# Editing a minibinder against a DUF2007 protein

The target is a DUF2007 domain-containing protein from Methanomicrobiales.

Target sequence: MTTTSDTVLVIATEYLGPAAITLLERQTKFHMNGLTFRDLEPSHCADLSKWVGIASAMFIEQDQAQELADKIKRVGI

Starting minibinder sequence: SEGLSPEERLAQVVRKKKEFDKRLAERLEKHREVIRSLREKDELERFLASLIEEVLEQVAEGHEVIEENPDIFIAYAASKLANRILAERQ

A model of the two together, with the target as the first chain:
């Protein structure tokens, strides 16, 4: 498991609680060519942030989903 | 997924969320007496989960918006709503 995936999971859990890990795993699997979330690297975070921002908007308010997306994007910088 | 840009996908999700929230609010009002009678968090969560599942099925293509396995959404939404209702009873 990568440090990047740990950091992203901690961030996402603050917004999505127990739903975070499953939501993240689905985004990498279905939208990132089958990437295993635990293999996440900094170069993946821009793409992941986009998909999480979209998917999380069903769970939380849109402004919170955008805030989450922005935080994930920053992990990859 | 059906050739939608990320921006079009987001708009779809936001629109479906609004429809879902509206229908859920209507269903909660219709069942307000039952909801008020449920004292325990587990009982309330189970009842709310059943309502949420029904509402999600009524929203056109709602399951496709949350992709596969809607159970995670249903459980999350039921727990969050139950916590809000219990807090308001204070």
């Amino acid at each position: 498991m990568t440090t990047t995936s740990d950091t992203v999971l901690v961030i996402a859990t603050e917004y999505l609680g127990p739903a975070a890990i499953t939501l993240l795993e689905r985004q990498t699997k279905f939208h990132m060519n089958g990437l295993t979330f635990r293999d996440l690297e900094p170069s993946h975070c821009a793409d992941l942030s986009k998909w999480v921002g979209i998917a999380s908007a069903m769970f939380i308010e849109q402004d919170q989903a955008q805030e989450l997306a922005d935080k994930i994007k920053r992990v990859g910088i | 997924s059906e050739g939608l840009s990320p921006e079009e996908r987001l708009a779809q999700v936001v629109r479906k969320k609004k429809e879902f929230d509206k229908r859920l609010a209507e269903r909660l009002e219709k069942h307000r007496e039952v909801i008020r009678s449920l004292r325990e968090k587990d009982e309330l969560e189970r009842f709310l989960a059943s309502l949420i599942e029904e509402v999600l099925e009524q929203v056109a293509e709602g399951h496709e918006v949350i992709e596969e396995n809607p159970d995670i959404f249903i459980a999350y939404a039921a727990s969050k709503l139950a916590n809000r209702i219990l807090a308001e009873r204070q």

Every structure and outcome here is a computed prediction, untested by experiment.

## K17N

Problem: The binder's Lys17, in its first helix, rests against the target's Met58. Does K17N sacrifice predicted binding strength?

Solution: Yes, a great deal of it. The candidate has no reliable bound arrangement. Lysine carries a long hydrocarbon stem beneath its charge, and short, polar asparagine probably cannot offer methionine the same nonpolar surface.

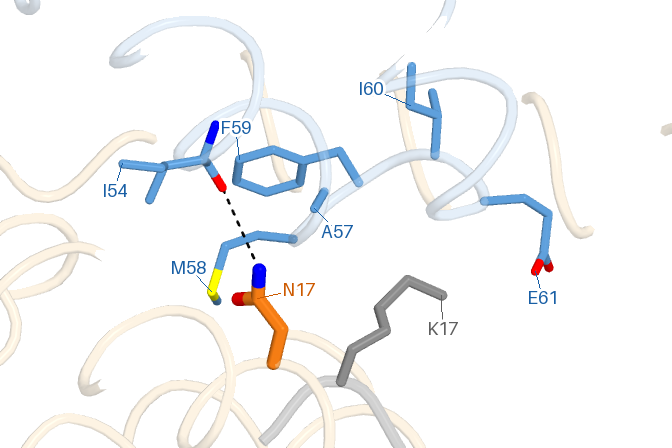
K17N near target Ile54 and Ala57 through Glu61, with the old side chain gray, the new one orange and target residues blue. Only one of the repeated predictions is pictured each time, with dashes for its possible hydrogen bonds; some don't hold up in repeat predictions, and the text doesn't count them.

## V13I

Problem: One turn earlier, the binder's Val13 touches target Ala57 and Met58. What happens to binding if we go with V13I?

Solution: It is predicted to get far weaker, and no convincing complex forms. Isoleucine adds only one carbon, which suggests that there is very little spare room here.

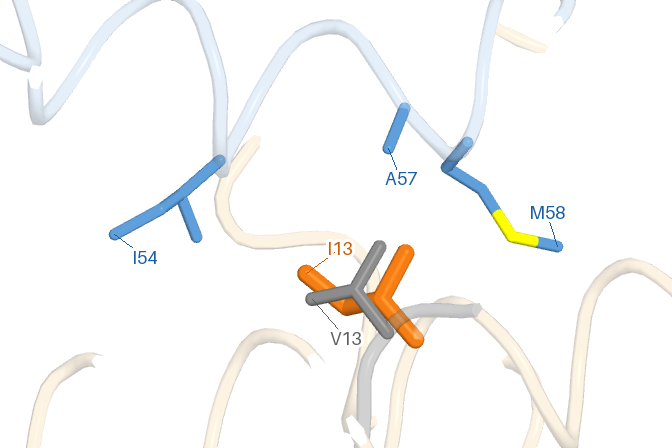
V13I beside target Ile54, Ala57 and Met58.

## E67Q

Problem: Glu67, in the binder's third helix, hydrogen-bonds to target Gln27 and His31. Is E67Q something we'd regret ordering?

Solution: Probably; predicted binding gets worse. Gln67 makes no lasting contact with the target, and binder Tyr76 loses touch with target Phe59. Glutamine has nearly the same shape, so those hydrogen bonds may depend on glutamate's charged carboxylate.

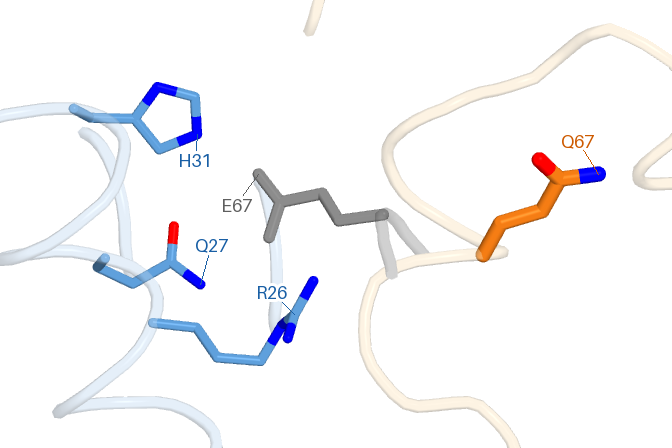
E67Q with target Arg26, Gln27 and His31.

## F20E

Problem: Phe20, in the binder's first helix, lies against target Met58. Does F20E cost us predicted binding strength?

Solution: Yes, and the loss is large. The binder can no longer be placed on the target with confidence. A likely reason is that an aromatic ring suits methionine's greasy side chain, whereas a carboxylate prefers to stay in water.

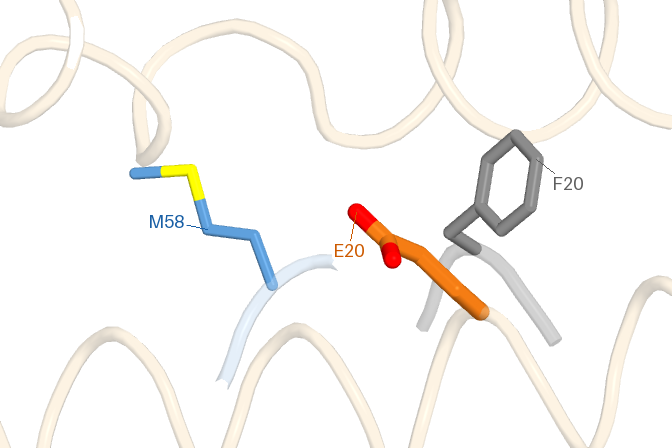
F20E next to target Met58.

## F73Y

Problem: Phe73, in the binder's third helix, meets target Met58 and Phe59. What happens to binding if we add a hydroxyl with F73Y?

Solution: Modelled binding gets weaker. Tyr73 keeps Phe59 but loses Met58. Binder Tyr76 trades target Phe59 for Gly17, and binder Glu64 gains a backbone hydrogen bond with target Arg26. The hydroxyl may fit poorly in this nonpolar spot and shift the packing around it.

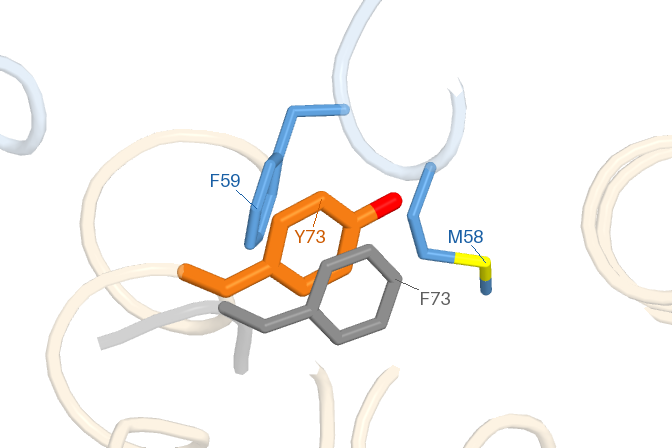
F73Y alongside target Met58 and Phe59.

## V13A

Problem: Return to the binder's Val13, against target Ala57 and Met58. Would we regret ordering the smaller side chain of V13A?

Solution: Probably; binding is expected to worsen. Ala13 only grazes target Ile54, Ala57 and Met58. Binder Lys16 now reaches target Met58, and binder Lys17 reaches target Ile60, without making up the loss. Alanine seems too small for the space that valine fills.

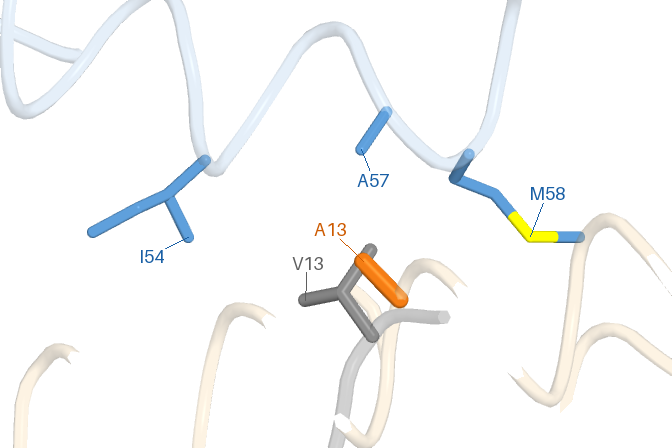
V13A with target Ile54, Ala57 and Met58.

## K17E

Problem: The best design so far is still the starting one, with its Lys17 on target Met58. Does reversing the charge with K17E sacrifice predicted strength?

Solution: Yes, severely, and no dependable binding geometry emerges. As with asparagine, a polar group probably sits where Met58 favors hydrocarbon. Repulsion from nearby target Glu61 could add to the cost.

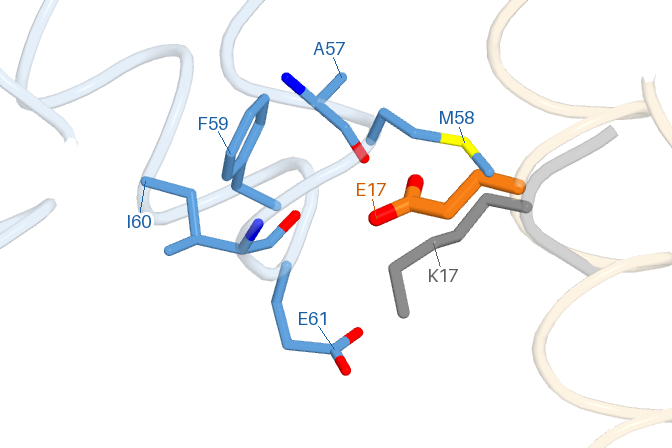
K17E laid onto the earlier design's pose, with target Ala57 through Glu61.

## L10P

Problem: Leu10, in the binder's first helix, leans on target Ile54. What happens to binding with L10P?

Solution: It gets far weaker in the prediction, which leaves the binder's placement uncertain. Proline lacks the backbone NH used in helical hydrogen bonds, so it may distort the helix as well as remove leucine's contact. This candidate cannot separate the two effects.

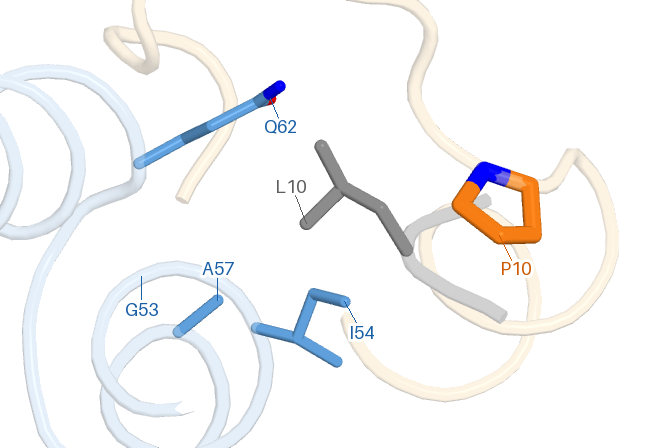
L10P overlaid on the earlier design's pose, with target Gly53, Ile54, Ala57 and Gln62.

## V13L

Problem: The binder's Val13, touching target Ala57 and Met58, branches right beside the backbone. Leucine branches one carbon farther out. Is V13L an order we'd regret?

Solution: Very likely; computed binding is far worse, with no trustworthy complex to inspect. Since isoleucine and leucine both fare badly, the trouble appears to be size more than the position of the branch.

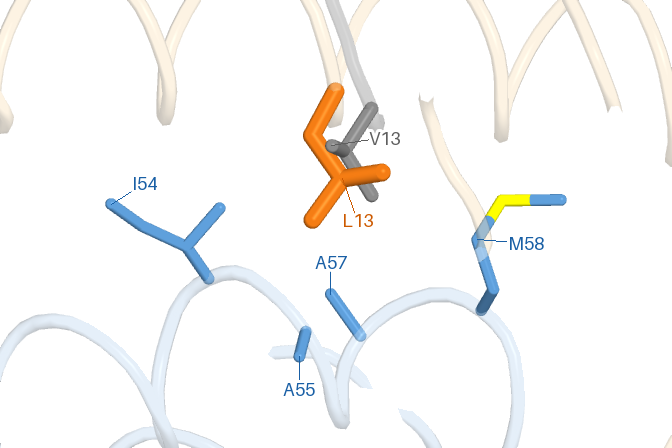
V13L among target Ile54, Ala55, Ala57 and Met58.

## F20L

Problem: The ring of binder Phe20 contacts target Met58. Does F20L, which keeps the position nonpolar, sacrifice predicted binding strength?

Solution: Yes, though less than glutamate does. Leu20 only brushes Met58. In this design, nonpolar character alone seems insufficient without the ring's reach and breadth.

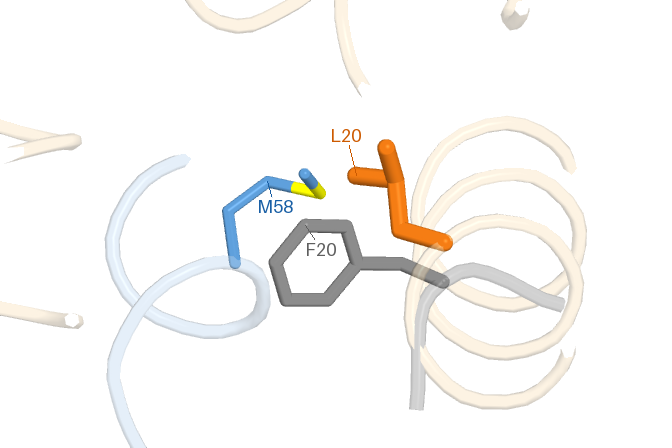
F20L beside target Met58.

## Y76F

Problem: Tyr76, in the binder's third helix, sits against target Leu16, Ala19 and Phe59. What happens to binding if we go with Y76F?

Solution: It is predicted to improve. Phe76 keeps Leu16 and Phe59 and touches target Ile60 in place of Ala19. Without the hydroxyl, the ring may settle more easily among these nonpolar residues. This candidate becomes the best design so far, and Y76F is carried forward.

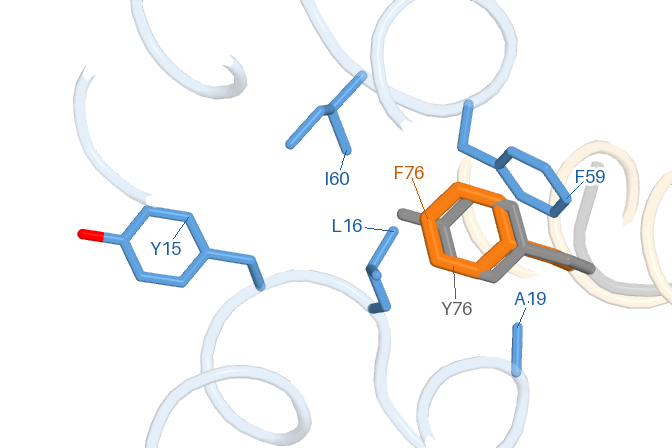
Y76F with target Tyr15, Leu16, Ala19, Phe59 and Ile60.

## P70A

Problem: Pro70, in the binder's third helix, has no consistent contact with the target. Would we regret ordering P70A on top of Y76F?

Solution: No, predicted binding improves greatly. Ala70 makes no consistent contact either, but the interface changes elsewhere. Binder Val65 gains target Ile54 and Ala55, and binder Val14 picks up target Gln62. Meanwhile binder Pro6, Phe20 and Glu67 lose target Trp51, Met58 and Arg26, respectively.

Alanine favors a regular helix, so it may let this stretch of backbone present its other side chains better. The best design so far now carries Y76F and P70A.

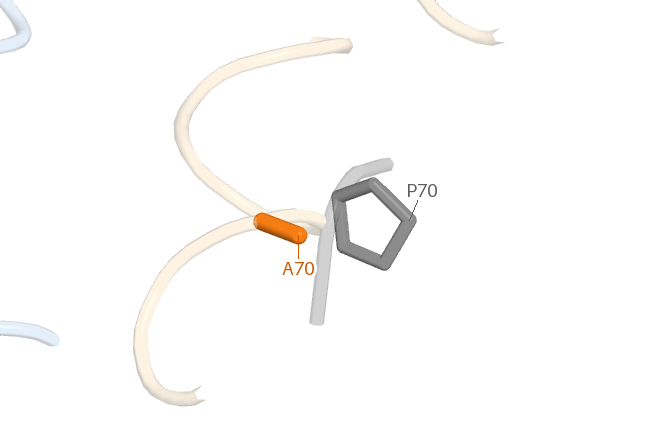
P70A, with no target residue close enough to be drawn.

## F76Y

Problem: With Ala70 in place, binder Phe76 touches target Leu16, Ala19 and Phe59. Does restoring the hydroxyl with F76Y sacrifice predicted strength?

Solution: No, it is roughly preserved, and Tyr76 touches the same residues. The earlier advantage of phenylalanine apparently depends on context, perhaps because the interface after P70A has room for the hydroxyl. The best design so far keeps Phe76.

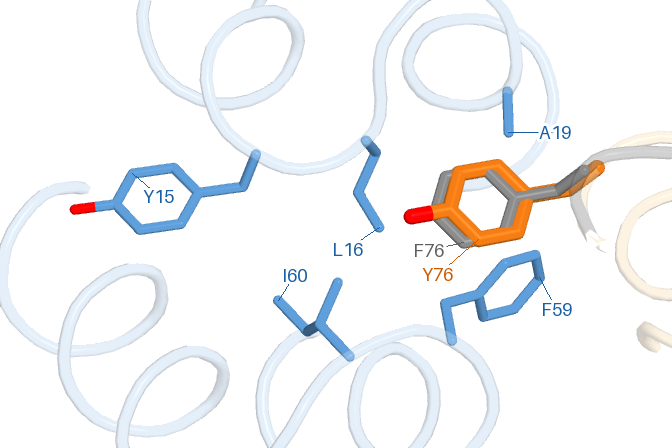
F76Y with target Tyr15, Leu16, Ala19, Phe59 and Ile60.

## V13H

Problem: Binder Val13 still nestles against target Ala57 and Met58. What happens to binding if we go with V13H?

Solution: Predicted binding gets far weaker. His13 contacts target Ile54 instead. Binder Phe20 regains Met58, but binder Asn69 loses it, and binder Glu68 loses its hydrogen bond to target Gln27. The larger, polar ring probably cannot fit valine's space and disturbs how both helices sit.

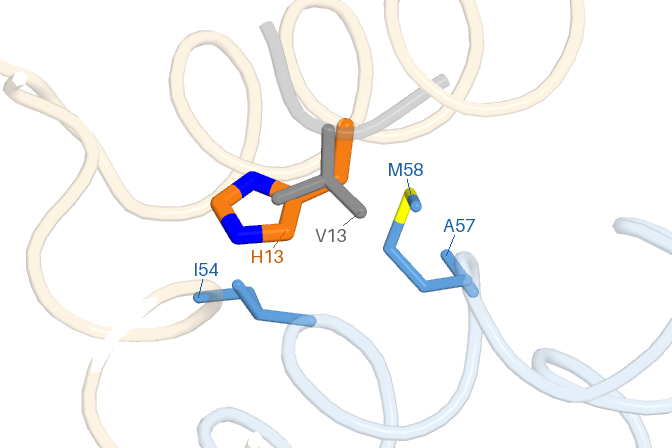
V13H near target Ile54, Ala57 and Met58.

## R9N

Problem: Arg9, in the binder's first helix, lies along target Trp51 and Ile54. Is R9N something we'd regret ordering?

Solution: Not really; modelled binding is about the same. Asn9 keeps Ile54 and gives up Trp51, and the bond from binder Glu68 to target Gln27 disappears. Neither lost contact seems essential. Arg9 stays in the best design so far.

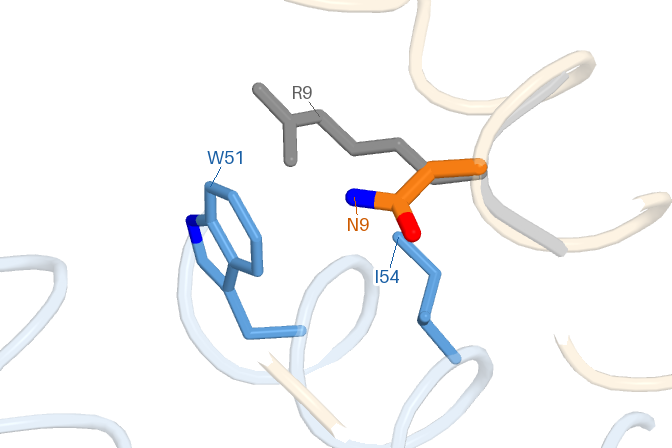
R9N beside target Trp51 and Ile54.

## K17V

Problem: Binder Lys17 continues to rest on target Met58. Does K17V sacrifice predicted binding strength?

Solution: No, it holds about level. Val17 keeps the Met58 contact, binder Leu10 gains target Gln62, and binder Glu68 loses its bond to target Gln27. This suggests that lysine's hydrocarbon matters more than its charge. However, asparagine and glutamate are tested only in the starting design, which may be less forgiving. Lys17 is retained.

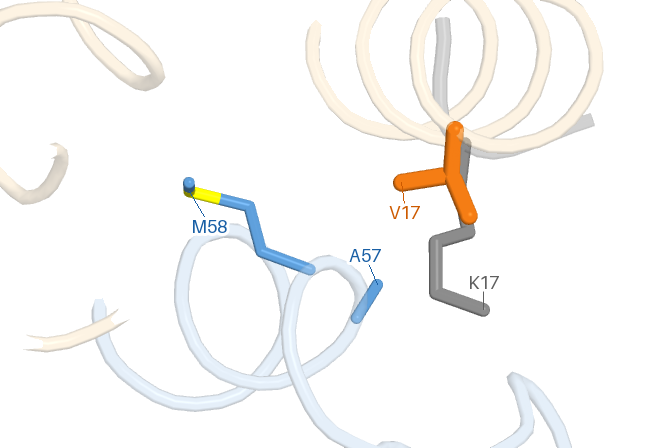
K17V with target Ala57 and Met58.

## F76L

Problem: Binder Phe76 spans target Leu16, Ala19 and Phe59. What happens to binding if we choose F76L?

Solution: It is expected to get weaker. Leu76 keeps Phe59 and touches target Pro18, but loses Leu16 and Ala19. Binder Glu68 again loses its bond to target Gln27. An aromatic ring probably covers this patch more fully than leucine can.

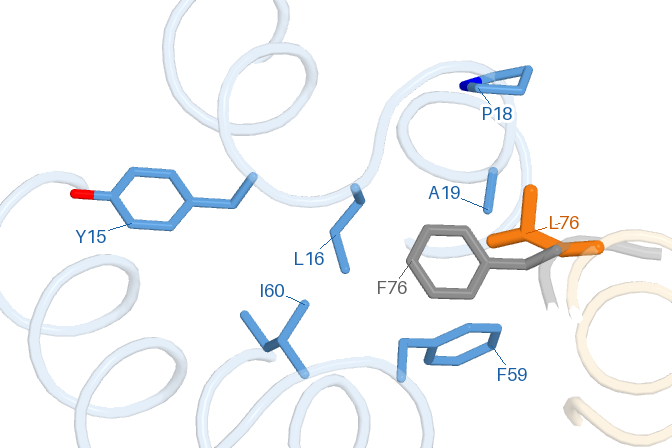
F76L with target Tyr15, Leu16, Pro18, Ala19, Phe59 and Ile60.

## Y76F and P70A together

The best design overall carries Y76F and P70A. It is predicted to bind far better than the starting design, and its interface is modelled with confidence.

Final sequence: SEGLSPEERLAQVVRKKKEFDKRLAERLEKHREVIRSLREKDELERFLASLIEEVLEQVAEGHEVIEENADIFIAFAASKLANRILAERQ

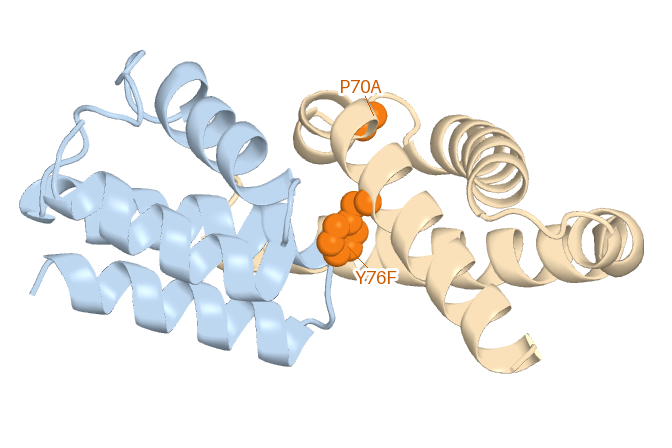
The whole final complex, with the target pale blue, the binder pale orange and the side chains from Y76F and P70A as orange spheres.

## What this target wants from a binder

The predictions favor closely fitted nonpolar cover over the target's Ile54, Ala57, Met58 and Phe59. In the binder's first helix, position 13 is demanding: valine beats both smaller alanine and every larger residue tried. Leu10 covers Ile54, and position 17 favors hydrocarbon against Met58, from lysine or valine. Position 9 accepts arginine or asparagine. Phe20 matters in the starting design, although it no longer contacts Met58 in the final one.

In the binder's third helix, the predictions favor phenylalanine at 73, an aromatic ring at 76, and alanine over proline at 70, where the largest gain comes without any steady contact. Binder Val65, Ile66, Asn69 and Ile72 add packing, though no edit probes them.

At the target's polar edge, acidic partners appear to be favored. Binder Glu67 outperforms glutamine in the starting design. In the final one, binder Glu68 hydrogen-bonds to target Gln27 and His31, and binder Asp71 forms a salt bridge with target Arg26.

The binder edits that the predictions disfavor are proline at 10, a change of size at 13, asparagine or glutamate at 17, a hydroxyl on the ring at 73, and loss of the ring at 76 or, at least in the starting design, at 20.